# Mutating a nanobody against a Weeksellaceae thioredoxin domain-containing protein

The target, a thioredoxin domain-containing protein from Weeksellaceae (possibly one domain of it): MNKFLKQKRNIFILCAALISFGIKANQPSINDFKSPNHSHKVENPTNEDLVFMGENGKKVSLKELKGKVVFVNLWATWCGPCVEEMPTINNLKNKFNGNSNIVFVLLDVEGNIAKSKKFMKGKNYDLPVYIAGKKIPSEYFQGAIPTTLIFNKNGELEANIKGGTDFDRPEVYEFLKNLTEK

The starting nanobody: QVQLVESGGGLVQAGGSLRLACIASGRTSSNYFMAWFRQAPGKEREFVAAISRTGVATYYGESVKGRFTISRDNAKNTVYLQMNRLKPEDTAVYFCAAQSDNGIYSYGPEDYAFWGQGTQVTVSS

This is the structural model for those sequences.
Amino acid sequence: MNKFLKQKRNIFILCAALISFGIKANQPSINDFKSPNHSHKVENPTNEDLVFMGENGKKVSLKELKGKVVFVNLWATWCGPCVEEMPTINNLKNKFNGNSNIVFVLLDVEGNIAKSKKFMKGKNYDLPVYIAGKKIPSEYFQGAIPTTLIFNKNGELEANIKGGTDFDRPEVYEFLKNLTEK
Amino acid sequence: QVQLVESGGGLVQAGGSLRLACIASGRTSSNYFMAWFRQAPGKEREFVAAISRTGVATYYGESVKGRFTISRDNAKNTVYLQMNRLKPEDTAVYFCAAQSDNGIYSYGPEDYAFWGQGTQVTVSS
């Protein structure tokens, strides 16, 4: 169980207990919220990037994924609503097989990538699993799961969906497809 | 909690152009997925155009494709609708609408949480 600084309602439970992952924010007040953009003024060493870590321990940042649409789902295997929406995410992801302009990231907030991978195999889902490579910035995650984040090719946040939903709706596909073509 | 105010409507001859603006204000922590709808007398509200939170993705109703352009300037909290080659059938009240924080693209008016008062566009022959 990774521990983060308990900030806001990191222990807020919608479907079960949740845990934040912590690293100290390293700069004084520049972290005040203005916009989720940090690319043009990167003199701040605490510029909070979203970082994913795969099964092999390799880290990939959202910044490194510029040029691609990034679909991030924050979940856990014990989270009922997360599990209920997962088939719709799998169906959506399969519609983008072969599209190199979009990446799906199933991010286990518990940090147990082996358990998450076993879950995907058991359900026969073709979903790439990750864990947080560092503390998830609070602007993206305040402890509630499921949460789905969609970033455009410039790394800008286009959607922040809290709670379970049906991702297999035609509108969601059209939205993602449009973003991949821009 | 968000207030939307449209401007730029008016009377224009067929073939002419108008530019509508929708200014968003109020307490919000994020930009919204925004749309324009229109309603002619005796008709249901019709989807015109939509734009994603950053402006990267845009969507258009079939009747306006190639003639209308939606854009946004998030520093000014403003969404624009540039309307070119206007026709008499474009005559309507034009409404700006915004989805909630959980919103994703939709062409259905029922999926939009916030609405402006509308601005009249009249295209004469």
């Amino acid at each position: 169980m990774n521990k983060f600084l308990k900030q806001k309602r990191n222990i807020f439970i919608l479907c079960a207990a949740l845990i934040s992952f912590g690293i100290k924010a390293n700069q004084p007040s520049i972290n005040d919220f203005k916009s989720p953009n940090h690319s043009h003024k990167v003199e701040n060493p605490t510029n909070e990037d979203l970082v994913f870590m795969g099964e092999n321990g390799k880290k990939v940042s959202l910044k490194e994924l510029k040029g691609k649409v990034v679909f991030v789902n924050l979940w856990a295997t014990w989270c009922g609503p997360c599990v209920e929406e997962m088939p719709t995410i799998n169906n959506l992801k399969n519609k983008f097989n072969g599209n190199s302009n979009i990446v799906f990231v199933l991010l286990d907030v518990e940090g147990n990538i082996a358990k998450s991978k076993k879950f995907m195999k058991g359900k026969n889902y073709d979903l790439p699993v990750y864990i947080a490579g560092k503390k998830i910035p609070s602007e993206y995650f305040q402890g509630a799961i499921p949460t789905t984040l969609i970033f455009n090719k410039n790394g800008e946040l286009e959607a922040n969906i809290k709670g379970g939903t049906d991702f297999d709706r035609p509108e969601v596909y059209e939205f993602l497809k449009n973003l991949t073509e821009k | 909690q968000v207030q939307l105010v449209e401007s730029g409507g008016g009377l224009v001859q067929a073939g002419g152009s108008l530019r509508l603006a929708c200014i968003a204000s109020g307490r919000t922590s994020s930009n919204y997925f925004m749309a324009w709808f229109r309603q002619a007398p005796g008709k249901e509200r019709e989807f015109v155009a939509a734009i994603s939170r950053t402006g990267v993705a845009t969507y258009y109703g079939e009747s306006v494709k190639g003639r209308f352009t939606i854009s946004r300037d998030n520093a000014k909290n403003t969404v624009y609708l540039q309307m070119n080659r206007l026709k008499p059938e474009d005559t309507a009240v034009y409404f700006c609408a915004a989805q909630s924080d959980n919103g994703i693209y939709s062409y259905g008016p029922e999926d939009y949480a916030f609405w402006g008062q509308g601005t009249q566009v009249t295209v004469s022959s």

The site combined a target strand, Glu158 to Lys162, with a helix bearing Glu171, Val172, Glu174, Phe175 and Asn178. The nanobody's CDR2 loop lay around target Glu158 and Asn178, while CDR3 reached both strand and helix. Numbering is sequential along each chain and follows no antibody scheme.

All structures and binding effects here were predicted by computation, and none was measured at the bench. Each round made one mutation in the parent sequence, meaning the best design up to that point.

## Round 1: Asn102Asp

Asn102, in CDR3, hydrogen-bonded to the backbone of target Lys162. For the Asn102Asp variant, predicted affinity fell far below that of the parent sequence. No reliable bound arrangement emerged. Aspartate lacks asparagine's hydrogen-bond donor and adds a charge, and either change may have hurt.

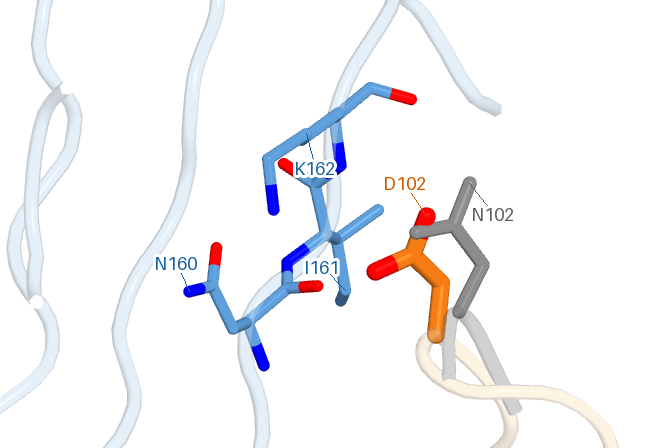
Asn102Asp laid onto the parent's pose near target Asn160, Ile161 and Lys162, with the old side chain gray, the new one orange and the target's residues blue. Throughout, dashed lines are the polar contacts of just the one model drawn; some don't hold up in repeat predictions, and the text doesn't count them.

## Round 2: Asp101Glu

Asp101, in CDR3, only grazed target Asn160. Asp101Glu made the nanobody a roughly equivalent binder in the prediction, and the parent sequence was retained. Glutamate also just brushed Asn160, so its extra length apparently added nothing.

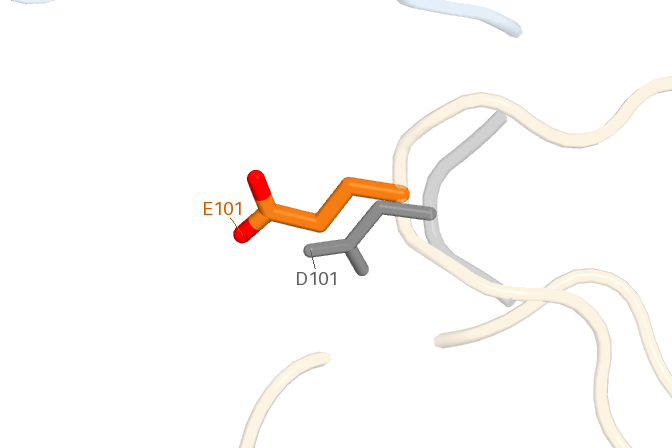
Asp101Glu, with no target residue near enough to draw.

## Round 3: Tyr105Phe

Tyr105, in CDR3, rested against Glu171, Glu174 and Phe175 of the target helix. Relative to the parent sequence, Tyr105Phe was predicted to bind far better, and it was carried forward.

Phenylalanine kept the same neighbors, while nanobody Tyr107 now leaned on target Glu174 and hydrogen-bonded to it. Removing the hydroxyl may have avoided the cost of burying a polar group and let the loop settle against the helix.

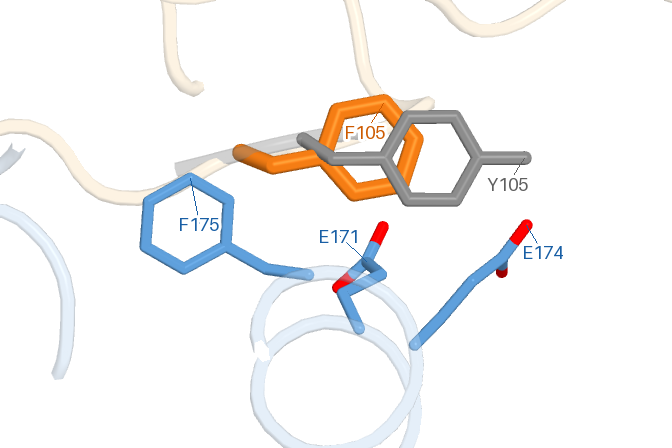
Tyr105Phe beside target Glu171, Glu174 and Phe175.

## Round 4: Asp101His

Nanobody Asp101 still made only glancing contact with target Asn160. The computed verdict on Asp101His was a loss in affinity, so aspartate stayed.

Histidine was just as peripheral. Elsewhere, nanobody Tyr59 gained a hydrogen bond to the backbone of target Phe175, and nanobody Thr54 lost its bond to target Asn152. Since glutamate had been tolerated, a negative charge may have helped here, although the direct contacts did not show how.

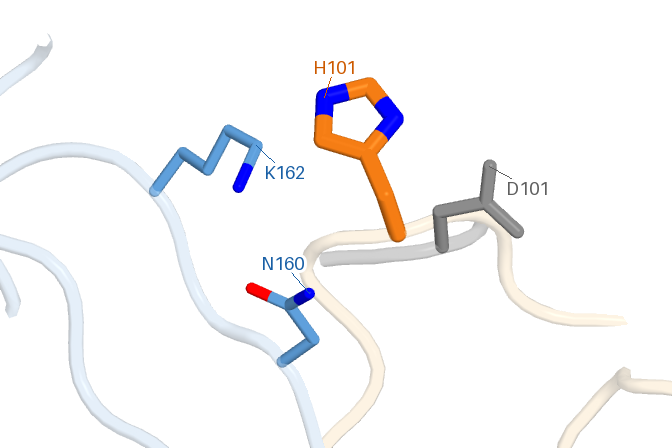
Asp101His near target Asn160 and Lys162.

## Round 5: Gly108Ser

Gly108, in CDR3, had no consistent contact with the target. For the Gly108Ser variant, modelled affinity stayed about level, and the parent sequence stood. Serine found no lasting partner either, and nanobody Phe105 lost contact with target Glu174 at no evident cost.

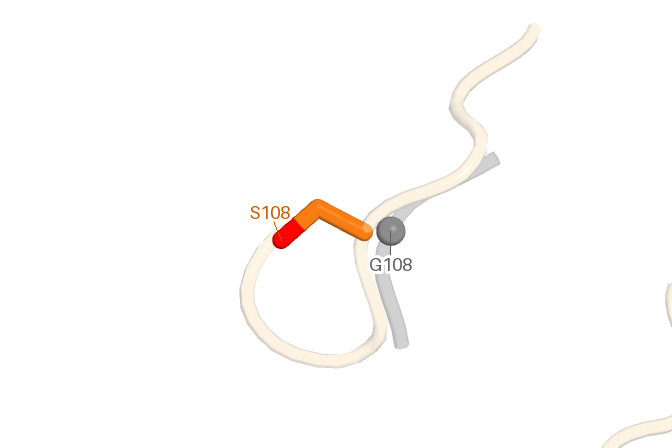
Gly108Ser, with no target residue within drawing range.

## Round 6: Gly108Trp

The same glycine, still without a steady partner, was replaced by the largest side chain. Gly108Trp made the nanobody a poorer predicted binder and was dropped.

Tryptophan reached target Met1, Leu5 and Lys6, but nanobody Phe105 came away from target Phe175. The bulk probably disturbed aromatic packing that was worth more than the added contacts.

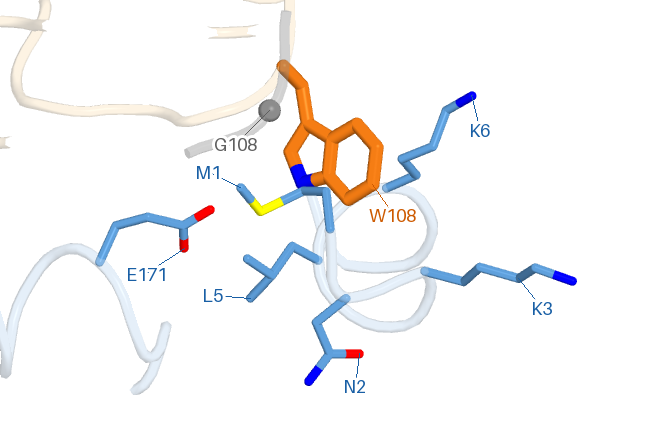
Gly108Trp among target residues including Met1, Leu5, Lys6 and Glu171.

## Round 7: Tyr59Leu

Tyr59, in CDR2, lay against target Phe175 and Asn178. Tyr59Leu was predicted to bind about as well as the parent sequence and was not adopted.

Leucine touched target Glu174 instead, and nanobody Phe33, Val56 and Ala57 picked up contacts with target Glu158, Leu179 and Phe175, respectively. Target Glu174 lost its Phe105 contact and Tyr107 hydrogen bond, and target Asn152 lost its bond from Thr54. These gains and losses seemed to cancel.

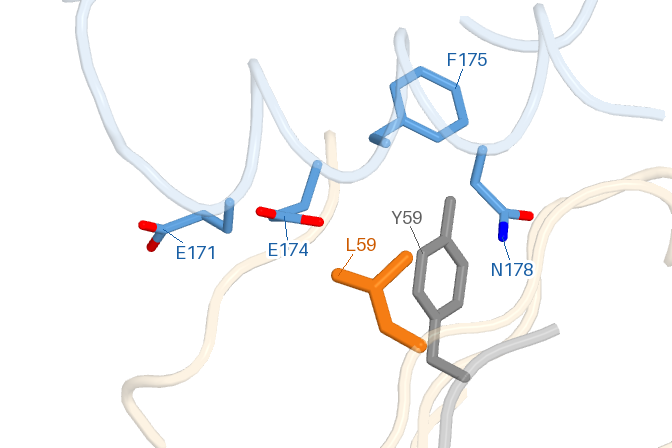
Tyr59Leu beside target Glu171, Glu174, Phe175 and Asn178.

## Round 8: Arg53Asn

Arg53, in CDR2, lay alongside target Glu158. The prediction for Arg53Asn was a large loss in affinity, so arginine remained.

Asparagine still touched Glu158 and hydrogen-bonded to its backbone, but nanobody Thr54 lost its bond to target Asn152, and nanobody Asn102 slipped off target Ile161. A long, positive side chain plausibly suited this acidic patch better, even without a salt bridge.

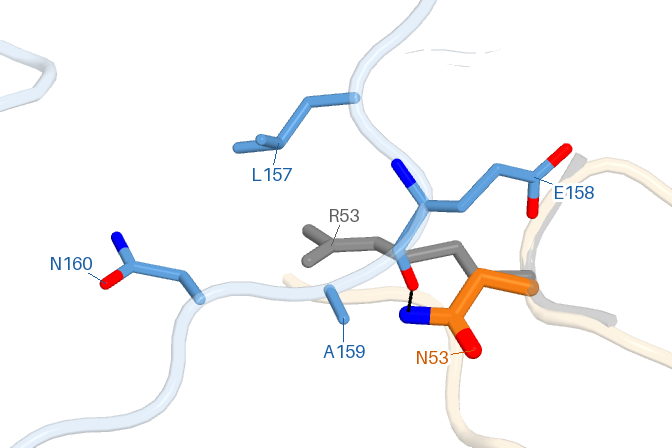
Arg53Asn beside target Leu157, Glu158, Ala159 and Asn160.

## Round 9: Ser52Lys

Ser52, in CDR2, hydrogen-bonded to target Glu158. For the Ser52Lys variant, computed affinity fell sharply, and the mutation was discarded.

The variant could not be placed on the target with confidence. Although lysine complements glutamate in charge, it was probably too long for the space that serine occupied.

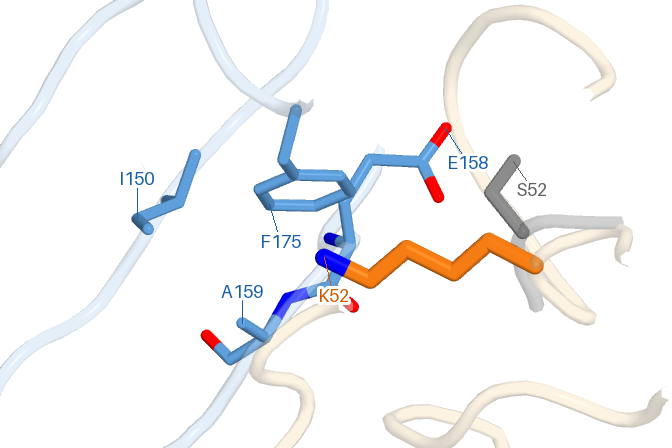
Ser52Lys laid onto the parent's pose near target Ile150, Glu158, Ala159 and Phe175.

## Round 10: Asn102Val

In this parent sequence, nanobody Asn102 touched target Ile161 and Lys162 and hydrogen-bonded to the latter's backbone. Asn102Val made the nanobody a poorer binder in the model and was set aside.

The pose shifted, with valine meeting target Ala159 and Asn160 and bonding to Asn160 backbone to backbone. Nanobody Arg53 gained a hydrogen bond to the backbone of target Leu157, while Thr54 lost its bond to target Asn152. Valine's side chain cannot hydrogen-bond, which may have released the loop from its former position.

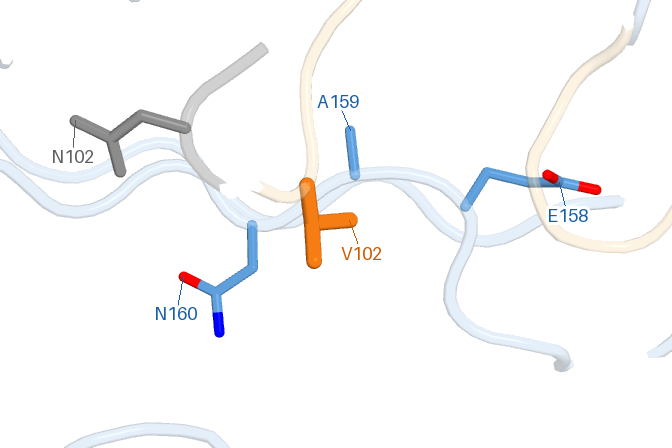
Asn102Val, with the parent laid onto the new pose, near target Glu158, Ala159 and Asn160.

## Round 11: Phe105Asn

Nanobody Phe105 spanned target Glu171, Glu174 and Phe175. Relative to the parent sequence, Phe105Asn was predicted to bind far worse, so the ring stayed.

Asparagine reached only Phe175, and the bond from nanobody Thr54 to target Asn152 disappeared. Together with the tyrosine comparison, this suggested a preference for a broad, wholly nonpolar side chain.

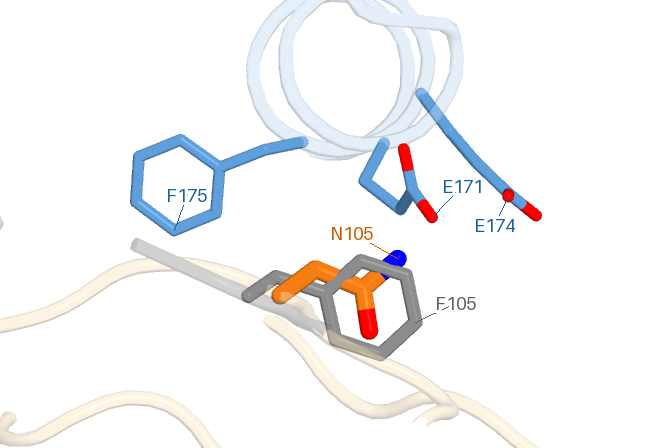
Phe105Asn beside target Glu171, Glu174 and Phe175.

## Round 12: Ile104Thr

Ile104, in CDR3, nestled among target Ile161, Phe167, Val172 and Phe175. The computed verdict on Ile104Thr was a large loss in affinity, and it was not kept.

Threonine retained only Ile161, although nanobody Tyr59 gained a hydrogen bond to the backbone of target Phe175. The smaller, more polar residue probably left this hydrophobic pocket underfilled.

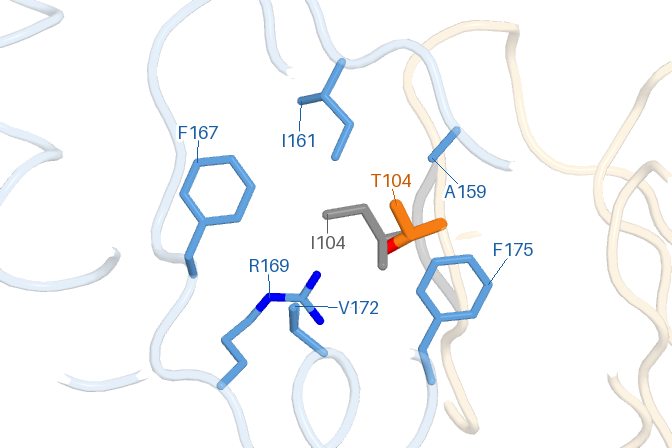
Ile104Thr among target residues including Ile161, Phe167, Val172 and Phe175.

## Round 13: Asn102Asp

Asn102Asp was tried again, now alongside Phe105, replacing the amide that touched target Ile161 and Lys162 and bonded to the Lys162 backbone. Predicted affinity fell relative to the parent sequence, which remained unchanged.

Aspartate merely skimmed target Asn160, Ile161 and Lys162, without that bond. As with valine, the likely problem was the missing side-chain donor.

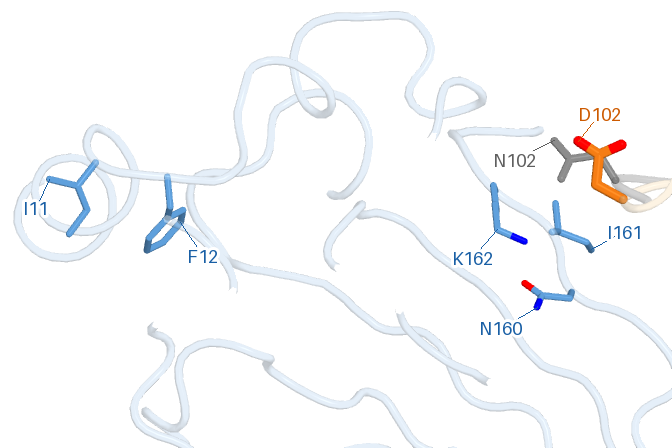
Asn102Asp near target Ile11, Phe12, Asn160, Ile161 and Lys162.

## Round 14: Val56Arg

Val56, in CDR2, leaned on target Lys182. Val56Arg made the nanobody a poorer predicted binder, so valine was kept.

Arginine touched target Asn152 and hydrogen-bonded to the Lys182 backbone. Those contacts did not explain the loss, though a positive charge near lysine may have contributed.

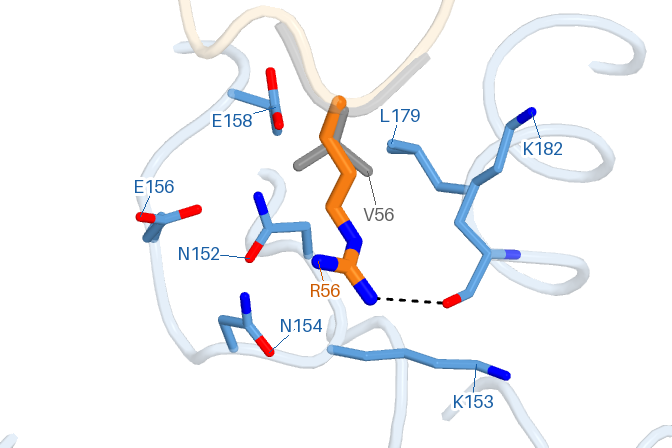
Val56Arg among target residues including Asn152, Glu156, Leu179 and Lys182.

## Round 15: Ile104Glu

Nanobody Ile104 still sat against target Ile161, Phe167, Val172 and Phe175. Ile104Glu was predicted to bind far worse than the parent sequence and was dropped.

No dependable complex emerged. Burying a carboxylate among nonpolar residues strips it of water without supplying new partners, which probably accounted for the result.

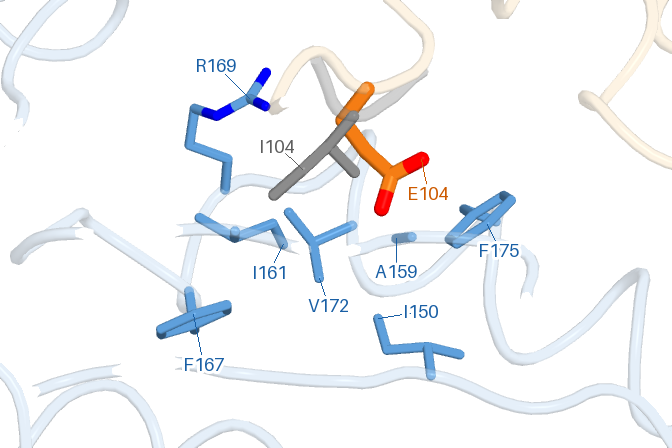
Ile104Glu laid onto the parent's pose, with target residues including Ile161, Phe167, Arg169, Val172 and Phe175.

## Round 16: Tyr107Arg

Tyr107, in CDR3, lay against target Glu171 and Glu174 and hydrogen-bonded to Glu174. The prediction for Tyr107Arg was a gain in affinity, and the variant became the parent sequence.

Arginine formed a salt bridge with Glu174, and its backbone hydrogen-bonded to Glu171. A positive side chain likely complemented this acidic part of the helix better than a neutral ring.

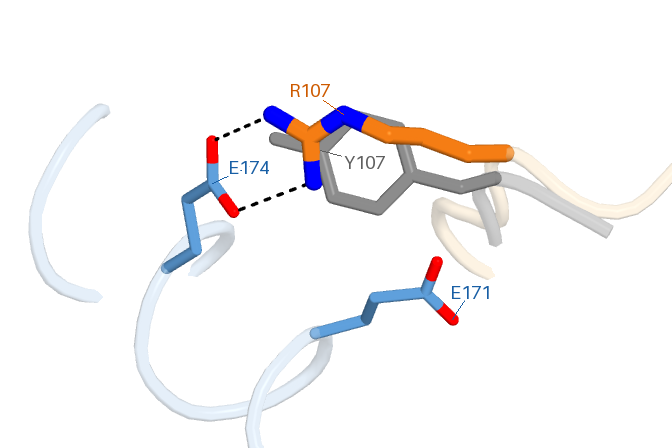
Tyr107Arg beside target Glu171 and Glu174.

## The final design: Tyr105Phe and Tyr107Arg

The best design overall: QVQLVESGGGLVQAGGSLRLACIASGRTSSNYFMAWFRQAPGKEREFVAAISRTGVATYYGESVKGRFTISRDNAKNTVYLQMNRLKPEDTAVYFCAAQSDNGIFSRGPEDYAFWGQGTQVTVSS

With these two CDR3 mutations, it was predicted to bind far better than the starting nanobody, and its interface was modelled with confidence.

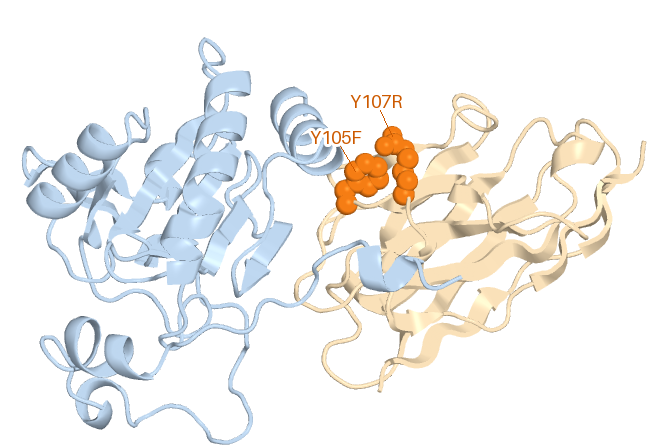
The final complex, with the target pale blue, the nanobody pale orange and the Tyr105Phe and Tyr107Arg side chains as orange spheres.

## What this target wanted from a binder

The predictions favored a nonpolar center in CDR3, with Ile104 in the pocket between strand and helix and Phe105 against target Phe175. Around it, they favored Arg107 facing the helix's glutamates and Asn102 bonding to the strand's backbone. In CDR2, they favored small, polar Ser52 and long, positive Arg53 beside target Glu158, which also took hydrogen bonds from Thr54, a position left untested.

Glutamate at nanobody position 101, leucine at 59 and serine at 108 were tolerated without predicted benefit. The predictions argued against adding polarity at 104 or 105, removing the amide at 102, and placing asparagine at 53 or histidine at 101. They also disfavored large replacements such as lysine at 52, arginine at 56 and tryptophan at 108, even though the last two made new contacts.